# Editing an antibody Fv against a Cro/CI family protein

The target is a predicted Cro/CI family transcriptional regulator from Desulfobacteraceae.

Target sequence: MQDMDDFIIEQLKENPGLIPDLLRDTLQDLNSEDDNFKSLMKTIFYITKSKDGGVSELARKTGLTRQSLYRMFKKGNPTLKTLVSILNGLGVRLEIKAIHG

Starting Fv, with heavy (HC) and light (LC) chains each numbered sequentially: VH: EVQLQESGPSLVKPSQTLSLTCSVTGDSINPDEPSWIRKFPGNKLEYMGYIDYDGSTYYHPSLKSRISITRDTSKNQHYLQLSSVTTEDTATYYCANYRLSYWGEGTLVTVSA VL: DIVLTQSPATLSVTPGDSVSLSCRASQSIGFVIHWYQQKSHESPRLLIKYLVLLRSGIPSRFSGSGSGTDFTLSINSVETEDFGMYFCQQSLQLPWTFGGGTKLEIK

A model of the two together, with the target as the first chain:
């Protein structure tokens, strides 16, 4: 189990282009009838660990404490404000795309 | 909950165009790019293609000359057209979202003289 | 195209047995592998995405493992509702491709 986590983290370090799709898939589950923050928190943890400086650098970029970030990874239900801050700190942003007829 | 439903003729003659409609109903708050997949006799699944939110498309290379995927967002529908069909196009056709996390019930289309 | 080869083609077990279903890729797909279940007269149902992410509502007896080209779907203590077809799918490279399936059937 830990070996698979390390493998995924290394894959994301080598292929950061996978990060947006991975996040979108996890966020899709949040928009389903079934609420599942476990996959989102696991995904954010993998991405954070794949970035240089890990949790410490994310804390610096977001202005959150390391303690707050580890609490978020554990609890699995961040506020929208916190989630946006985390995503920006990881170098991604949310985009809203119009639906055209 | 989101529901996808395929509709169209269940029997098509060789050389005709197969035309299917996917209707999306229910409470969707994150509409995805629609996809089409087919399952041949013998349980082989083939991803056929998708249409993006901006109307751009991807088609499986083996189908590129015969396939068209379009959508009408005002009706919450998307469409599959496959021209010049042969008996080898006999399959169950599914519509799905881009991520393939929601699938329609599927519709069997038989191509027979 | 990336070919996914599933084995065995058929696996006959008694409820309560634990099983492993294999999927091998013709080239590395990293961890970008997804697993589906399809019961008779039903559409495919997504079980696991990205190797390890269990979809909401799927029992925890399902799990995925592997890396690169060699992947496994594990079902701990098979229940009667688990019998059916299982497909792996990769989405690293277009065209996205599916394995040929493993039929899980009652012995």
């Amino acid at each position: 189990m830990q070996d698979m986590d390390d493998f995924i983290i290394e894959q994301l370090k080598e292929n950061p282009g996978l990060i947006p799709d991975l996040l979108r898939d996890t966020l899709q589950d949040l928009n389903s009838e079934d609420d599942n923050f476990k996959s989102l928190m696991k995904t954010i943890f993998y991405i954070t660990k794949s970035k240089d400086g890990g949790v410490s650098e994310l804390a610096r970029k977001t202005g959150l404490t390391r303690q707050s970030l580890y609490r978020m990874f554990k609890k699995g239900n961040p506020t929208l404000k916190t989630l946006v801050s985390i995503l920006n700190g990881l170098g991604v942003r949310l985009e809203i795309k119009a639906i055209h007829g | 909950e989101v529901q996808l439903q395929e509709s169209g003729p269940s029997l098509v003659k060789p050389s005709q165009t197969l035309s299917l409609t996917c209707s999306v109903t229910g409470d969707s708050i994150n509409p995805d790019e629609p996809s089409w997949i087919r399952k041949f006799p013998g349980n082989k699944l083939e991803y056929m293609g998708y249409i993006d939110y901006d109307g751009s498309t991807y088609y499986h290379p083996s189908l590129k000359s015969r396939i068209s995927i379009t959508r009408d967002t005002s009706k919450n529908q998307h469409y599959l057209q496959l021209s010049s069909v042969t008996t080898e196009d006999t399959a169950t056709y599914y519509c799905a979202n881009y991520r393939l996390s929601y699938w329609g019930e599927g519709t069997l289309v038989t191509v027979s003289a | 195209d990336i070919v996914l080869t599933q084995s065995p083609a058929t696996l006959s077990v008694t409820p309560g047995d634990s099983v492993s279903l294999s999927c091998r890729a013709s080239q590395s797909i990293g961890f970008v592998i997804h697993w589906y279940q399809q019961k008779s007269h039903e559409s495919p149902r997504l079980l696991i995405k990205y190797l390890v992410l269990l979809r909401s509502g799927i029992p925890s007896r399902f799990s995925g493992s592997g890396s690169g080209t060699d992947f496994t779907l594990s079902i701990n203590s098979v229940e009667t509702e688990d019998f059916g077809m299982y497909f792996c799918q990769q989405s690293l490279q277009l065209p996205w491709t599916f394995g040929g399936g493993t039929k899980l059937e009652i012995k």

All structures and outcomes here are computed predictions, not experimental measurements.

## Design 1: LC S56I

LC S56I, in CDR-L2, is predicted to leave binding about the same. Serine only grazes target loop residues D34 and N36, while isoleucine rests against N36. This polar loop probably offers little reward for a hydrophobic side chain. The starting Fv remains the best design so far.

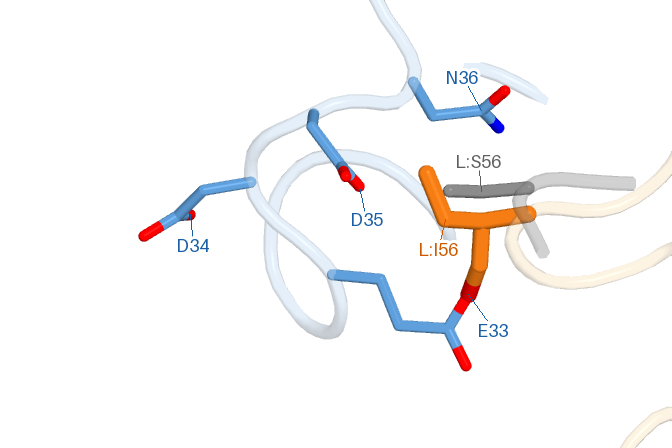
LC S56I near target E33, D34, D35 and N36, with the old side chain gray, the new one orange and target residues blue. Dashes in these pictures mark polar contacts in a single prediction; the text goes by what most predictions agree on, which may be fewer bonds.

## Design 2: LC S56A

Predicted binding hardly changes with LC S56A, so serine stays. Alanine trades faint contacts with target D34 and N36 for faint ones with S32 and N36, suggesting that the serine hydroxyl contributes little here.

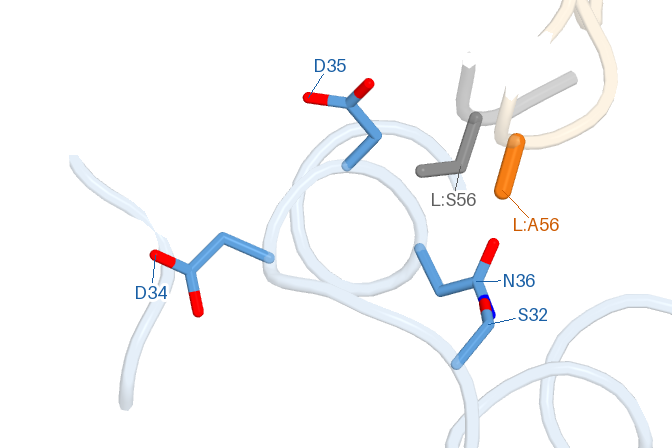
LC S56A beside target S32, D34, D35 and N36.

## Design 3: HC N30E and LC Y50S

Together, HC N30E in CDR-H1 and LC Y50S in CDR-L2 are predicted to impair binding severely, and both are dropped. HC N30 has no stable target contact, whereas LC Y50 lies against target L22 and D25 and hydrogen bonds to D25. Serine is too short to fill the ring's place, making it the likelier culprit. However, the edits are not separated, and the variant cannot be placed reliably on the target.

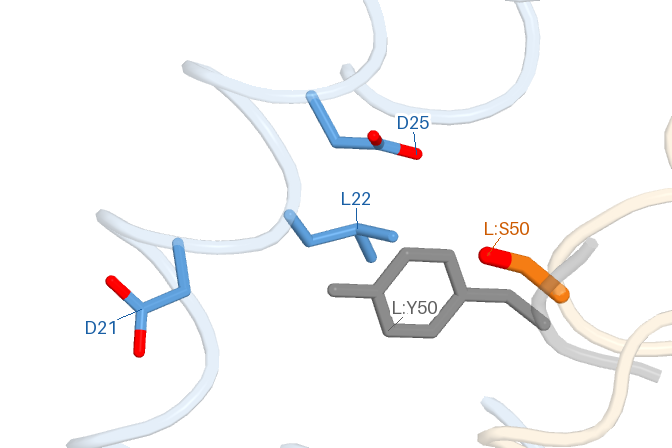
LC Y50S with target D21, L22 and D25.

## Design 4: LC L51T and LC L53P

The CDR-L2 pair LC L51T and LC L53P is predicted to impair binding greatly and is discarded. Beforehand, LC L51 touches target I8, and LC L53 sits against target S39 and K42. The new arrangement is too uncertain to read. Threonine offers less hydrophobic surface and proline restricts the backbone, so either could be responsible.

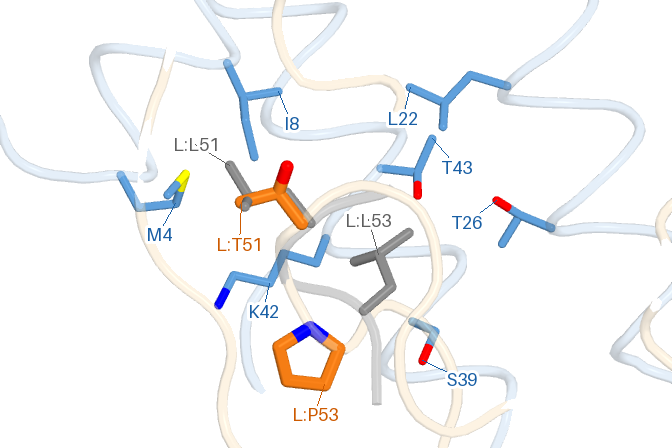
LC L51T and LC L53P among target M4, I8, L22, T26, S39, K42 and T43.

## Design 5: HC R99K

In CDR-H3, HC R99K makes no real difference to predicted binding. Arginine forms a salt bridge with target D25 but sits near the positive charge of target R24. Lysine bridges to both target D21 and D25. Either cation seems to suit this acidic patch, and arginine stays.

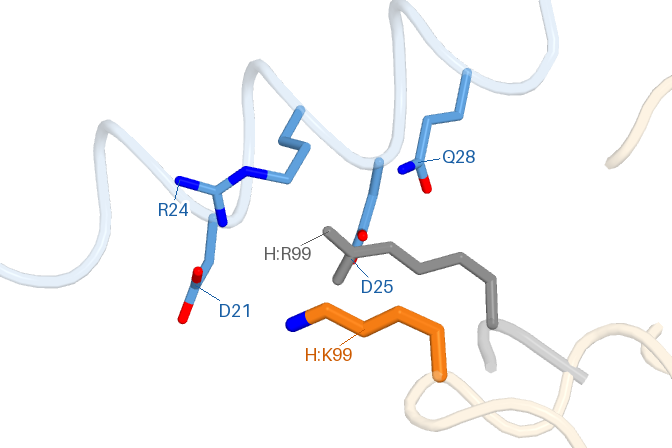
HC R99K beside target D21, R24, D25 and Q28.

## Design 6: LC K49H

The framework edit LC K49H is predicted to be roughly neutral for binding and is not kept. Lysine lies against target D25, hydrogen bonds to its backbone and forms a salt bridge with target D29. Histidine, shorter and mostly uncharged, retains only the packing with D25. Gains elsewhere may compensate: LC L51 meets target F7, and the LC S56 backbone hydrogen bonds to target D29.

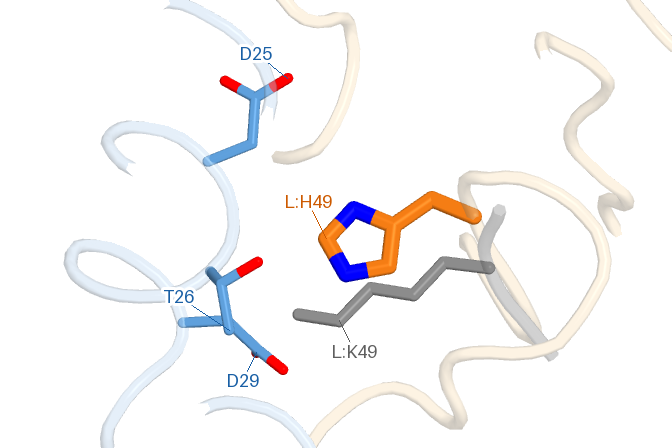
LC K49H with target D25, T26 and D29.

## Design 7: LC L51G

LC L51G is predicted to impair binding, so leucine stays. The contact with target I8 disappears, and glycine only brushes target M4. Lost hydrophobic burial is a plausible cause, perhaps along with a more flexible CDR-L2.

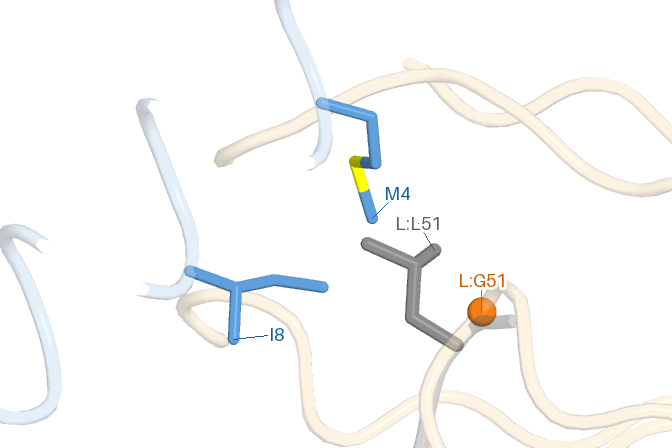
LC L51G near target M4 and I8.

## Design 8: LC F31T

In CDR-L1, LC F31T is predicted to impair binding sharply and is rejected. Phenylalanine nestles among target I8, Q11, L12, L18 and L22, a mostly hydrophobic helical surface. The variant has no dependable bound model, but a small, polar threonine probably cannot fill that space.

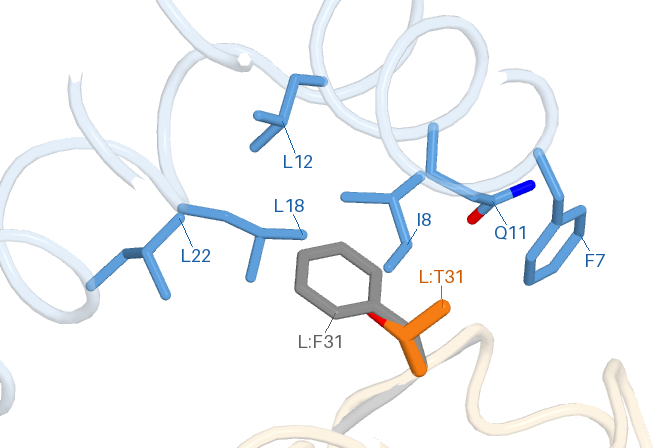
LC F31T, overlaid on the earlier design's pose, with target F7, I8, Q11, L12, L18 and L22.

## Design 9: LC Y50F

Removing a hydroxyl through LC Y50F is predicted to impair binding. The ring still lies against target L22 and D25, but the hydrogen bond to D25 is gone, and LC L53 loses contact with target S39. The hydroxyl therefore appears to matter in its own right, and tyrosine stays.

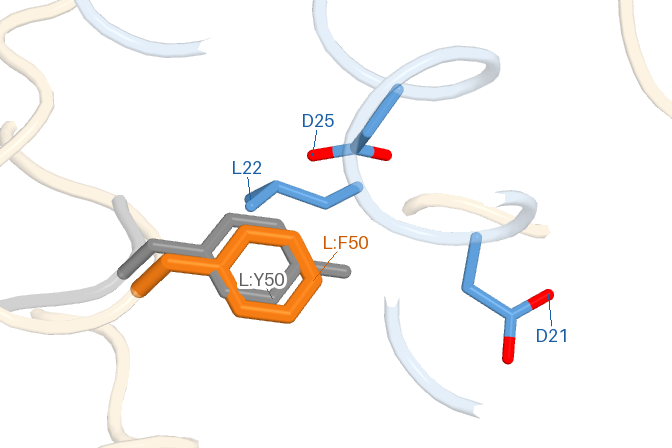
LC Y50F beside target D21, L22 and D25.

## Design 10: LC V52I

With LC V52I in CDR-L2, predicted binding is essentially unchanged. Both side chains contact target M4, I8 and Y46, so the extra carbon seems to fit without finding a new partner. Valine is retained.

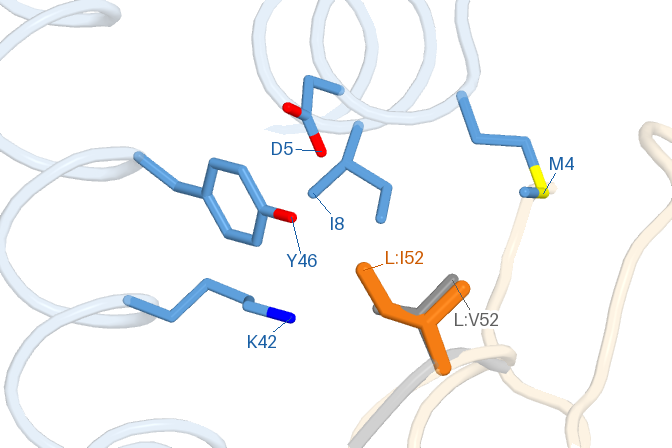
LC V52I among target M4, D5, I8, K42 and Y46.

## Design 11: LC K49R

LC K49R is predicted to improve binding, making this the best design so far. Lysine has a salt bridge to target D29 and a hydrogen bond to the target D25 backbone. Arginine gives up that backbone bond but lies against both aspartates and forms salt bridges with each. Its broad guanidinium group probably spans these acids, a helical turn apart, better than lysine or histidine can.

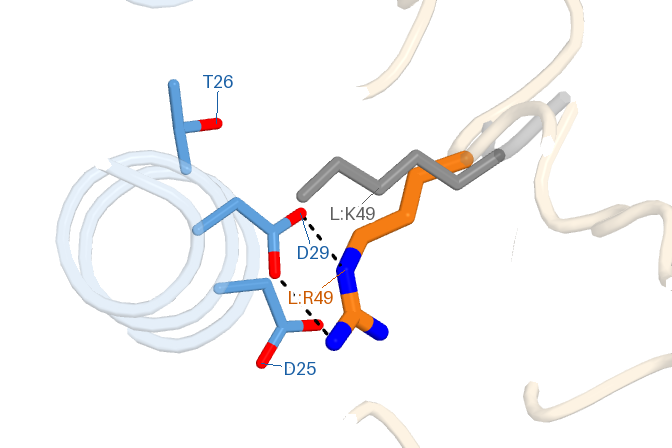
LC K49R with target D25, T26 and D29.

## Design 12: HC D32N

Adding HC D32N in CDR-H1 is predicted to improve binding further, and it is carried forward with LC K49R. Although HC D32 hydrogen bonds to target Q28 in the starting Fv, it has no stable contact in design 11. Asparagine hydrogen bonds to the backbone of target I99, possibly because its amide can donate a hydrogen bond where aspartate cannot.

Other shifts may contribute. HC E33 gains a salt bridge with target R24, while LC S56 leaves target D34 to settle against N36, bonding to it through its own backbone.

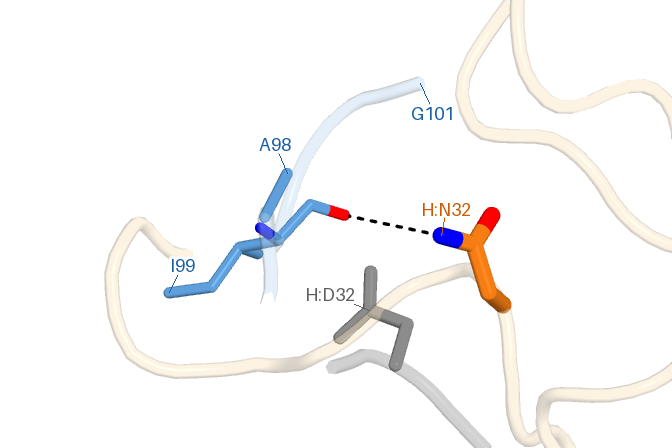
HC D32N near target A98, I99 and G101.

## Design 13: LC Y50E and LC L53W

Combining LC Y50E with LC L53W is predicted to impair binding severely, so design 12 remains the best design so far. The original residues contact target L22 and D25, and target S39 and K42, respectively; their replacements cannot be located with confidence. Glutamate may repel target D25 and tryptophan may be too bulky, but the pair cannot distinguish these explanations.

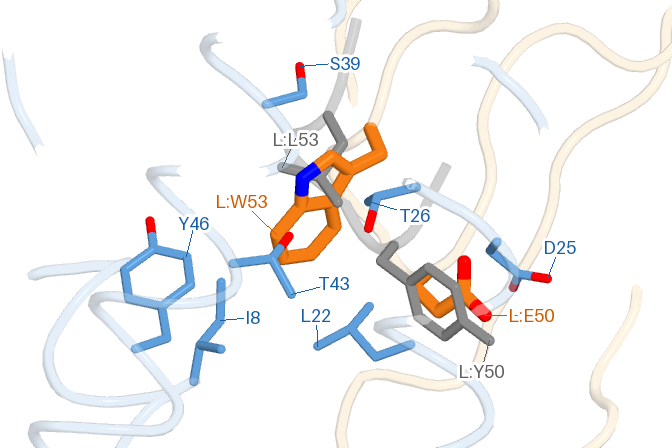
LC Y50E and LC L53W among target I8, L22, D25, T26, S39, T43 and Y46.

## Design 14: LC L53N

LC L53N is predicted to impair binding and is set aside. Asparagine keeps leucine's contact with target S39 but loses K42. The salt bridges from HC E33 to target R24 and from LC R49 to target D25 also vanish, as does the contact of LC V52 with target Y46. Leucine may help seat the wider interface by leaning on the nonpolar stem of target K42.

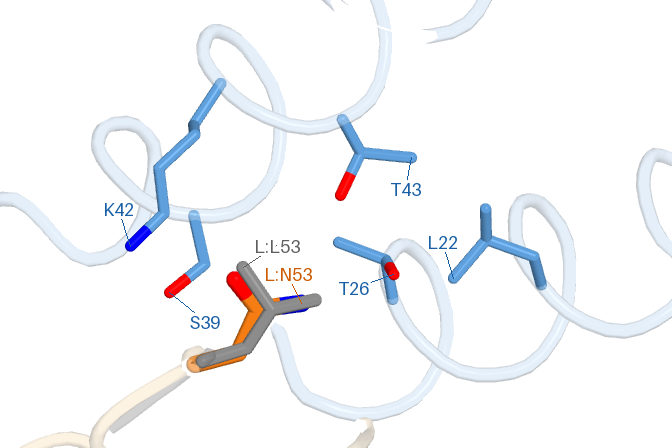
LC L53N with target L22, T26, S39, K42 and T43.

## Design 15: LC Y50Q and LC S56Q

Made together, LC Y50Q and LC S56Q are predicted to impair binding greatly, and neither is kept. LC Q50 still touches target L22 but loses both packing and hydrogen bonding with D25. LC Q56 lies against target D34 and D35, giving up serine's interactions with N36.

LC R49 also loses packing with target D29, LC L51 leaves target I8, and the LC L54 backbone loses its hydrogen bond to target S39. The earlier single edits make LC position 50 the stronger suspect, though neither glutamine is tested alone.

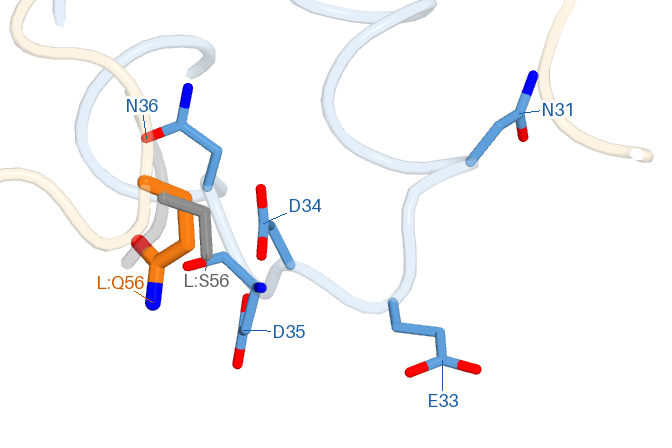
LC S56Q beside target N31, E33, D34, D35 and N36.

## Design 16: HC P34V and LC G30Y

HC P34V in CDR-H1 and LC G30Y in CDR-L1 are jointly predicted to improve binding, so both join the best design so far. Neither proline nor valine at HC position 34 makes a stable target contact. LC G30 only skims target F7 and Q11, whereas tyrosine reaches target N15 and L18.

Nearby, LC F31 gains contact with target L18 as LC V32 loses it. LC Y50 adds a hydrogen bond to the target D21 backbone, and LC S56 regains target D34. The new ring plausibly extends the buried surface, but valine could act indirectly on loop shape, so the credit belongs to the pair.

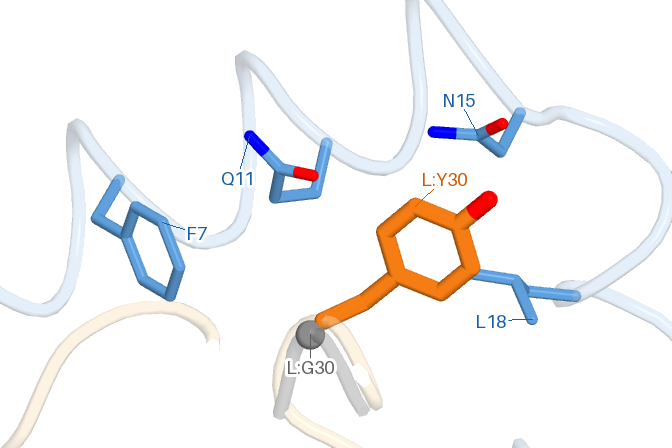
LC G30Y with target F7, Q11, N15 and L18.

## Design 17: HC Y98L

Binding is predicted to stay about level with HC Y98L in CDR-H3, and tyrosine is retained. Its ring rests against target R24, which leucine scarcely reaches. LC S56 also loses target D34. Neither contact seems decisive.

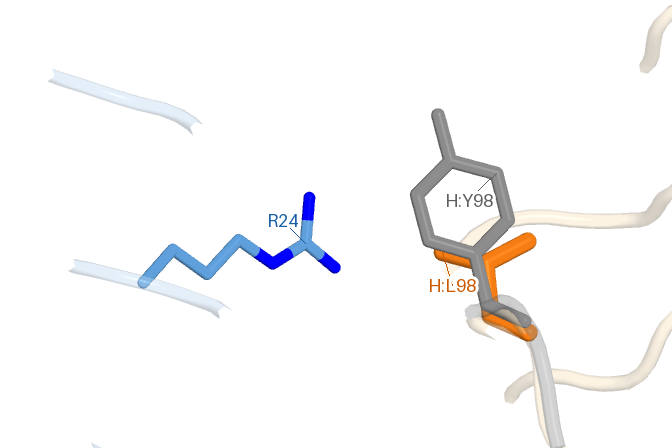
HC Y98L beside target R24.

## The final design: LC K49R, HC D32N, HC P34V and LC G30Y

Design 16 is the best overall. Its accumulated edits are predicted to improve binding greatly over the starting Fv, and its interface is modelled with confidence.

Final sequences: VH: EVQLQESGPSLVKPSQTLSLTCSVTGDSINPNEVSWIRKFPGNKLEYMGYIDYDGSTYYHPSLKSRISITRDTSKNQHYLQLSSVTTEDTATYYCANYRLSYWGEGTLVTVSA VL: DIVLTQSPATLSVTPGDSVSLSCRASQSIYFVIHWYQQKSHESPRLLIRYLVLLRSGIPSRFSGSGSGTDFTLSINSVETEDFGMYFCQQSLQLPWTFGGGTKLEIK

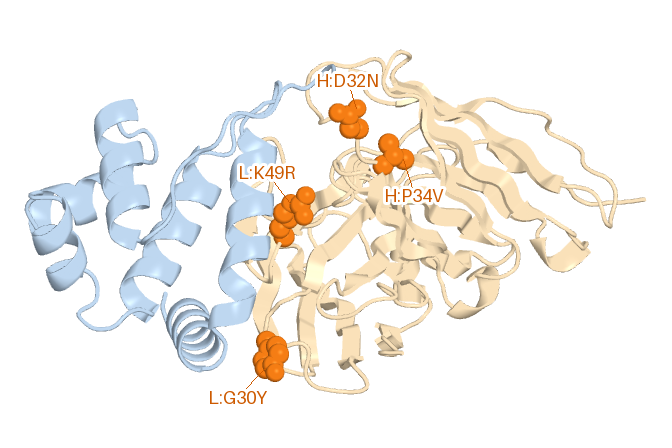
The final complex, with the target pale blue, the binder pale orange and side chains that differ from the start as orange spheres.

## What this target wants from a binder

The predictions favor hydrophobic coverage of the target's helices, chiefly by the light chain. That means a large aromatic at LC 31 against target I8, L12, L18 and L22, leucine at LC 51 against target I8, and leucine at LC 53 against target S39 and K42. Valine or isoleucine serves at LC 52.

Along target D21, D25 and D29, they favor cations and hydrogen bond donors: arginine at LC 49, tyrosine with its hydroxyl at LC 50, and arginine or lysine at HC 99. They also favor asparagine at HC 32, facing the target I99 backbone, and LC Y30 together with HC V34.

LC 56 and HC 98 tolerate the single edits tried, without gain. The changes to avoid, according to the predictions, are replacing LC Y50 and putting small or polar residues at LC 31, 51 or 53.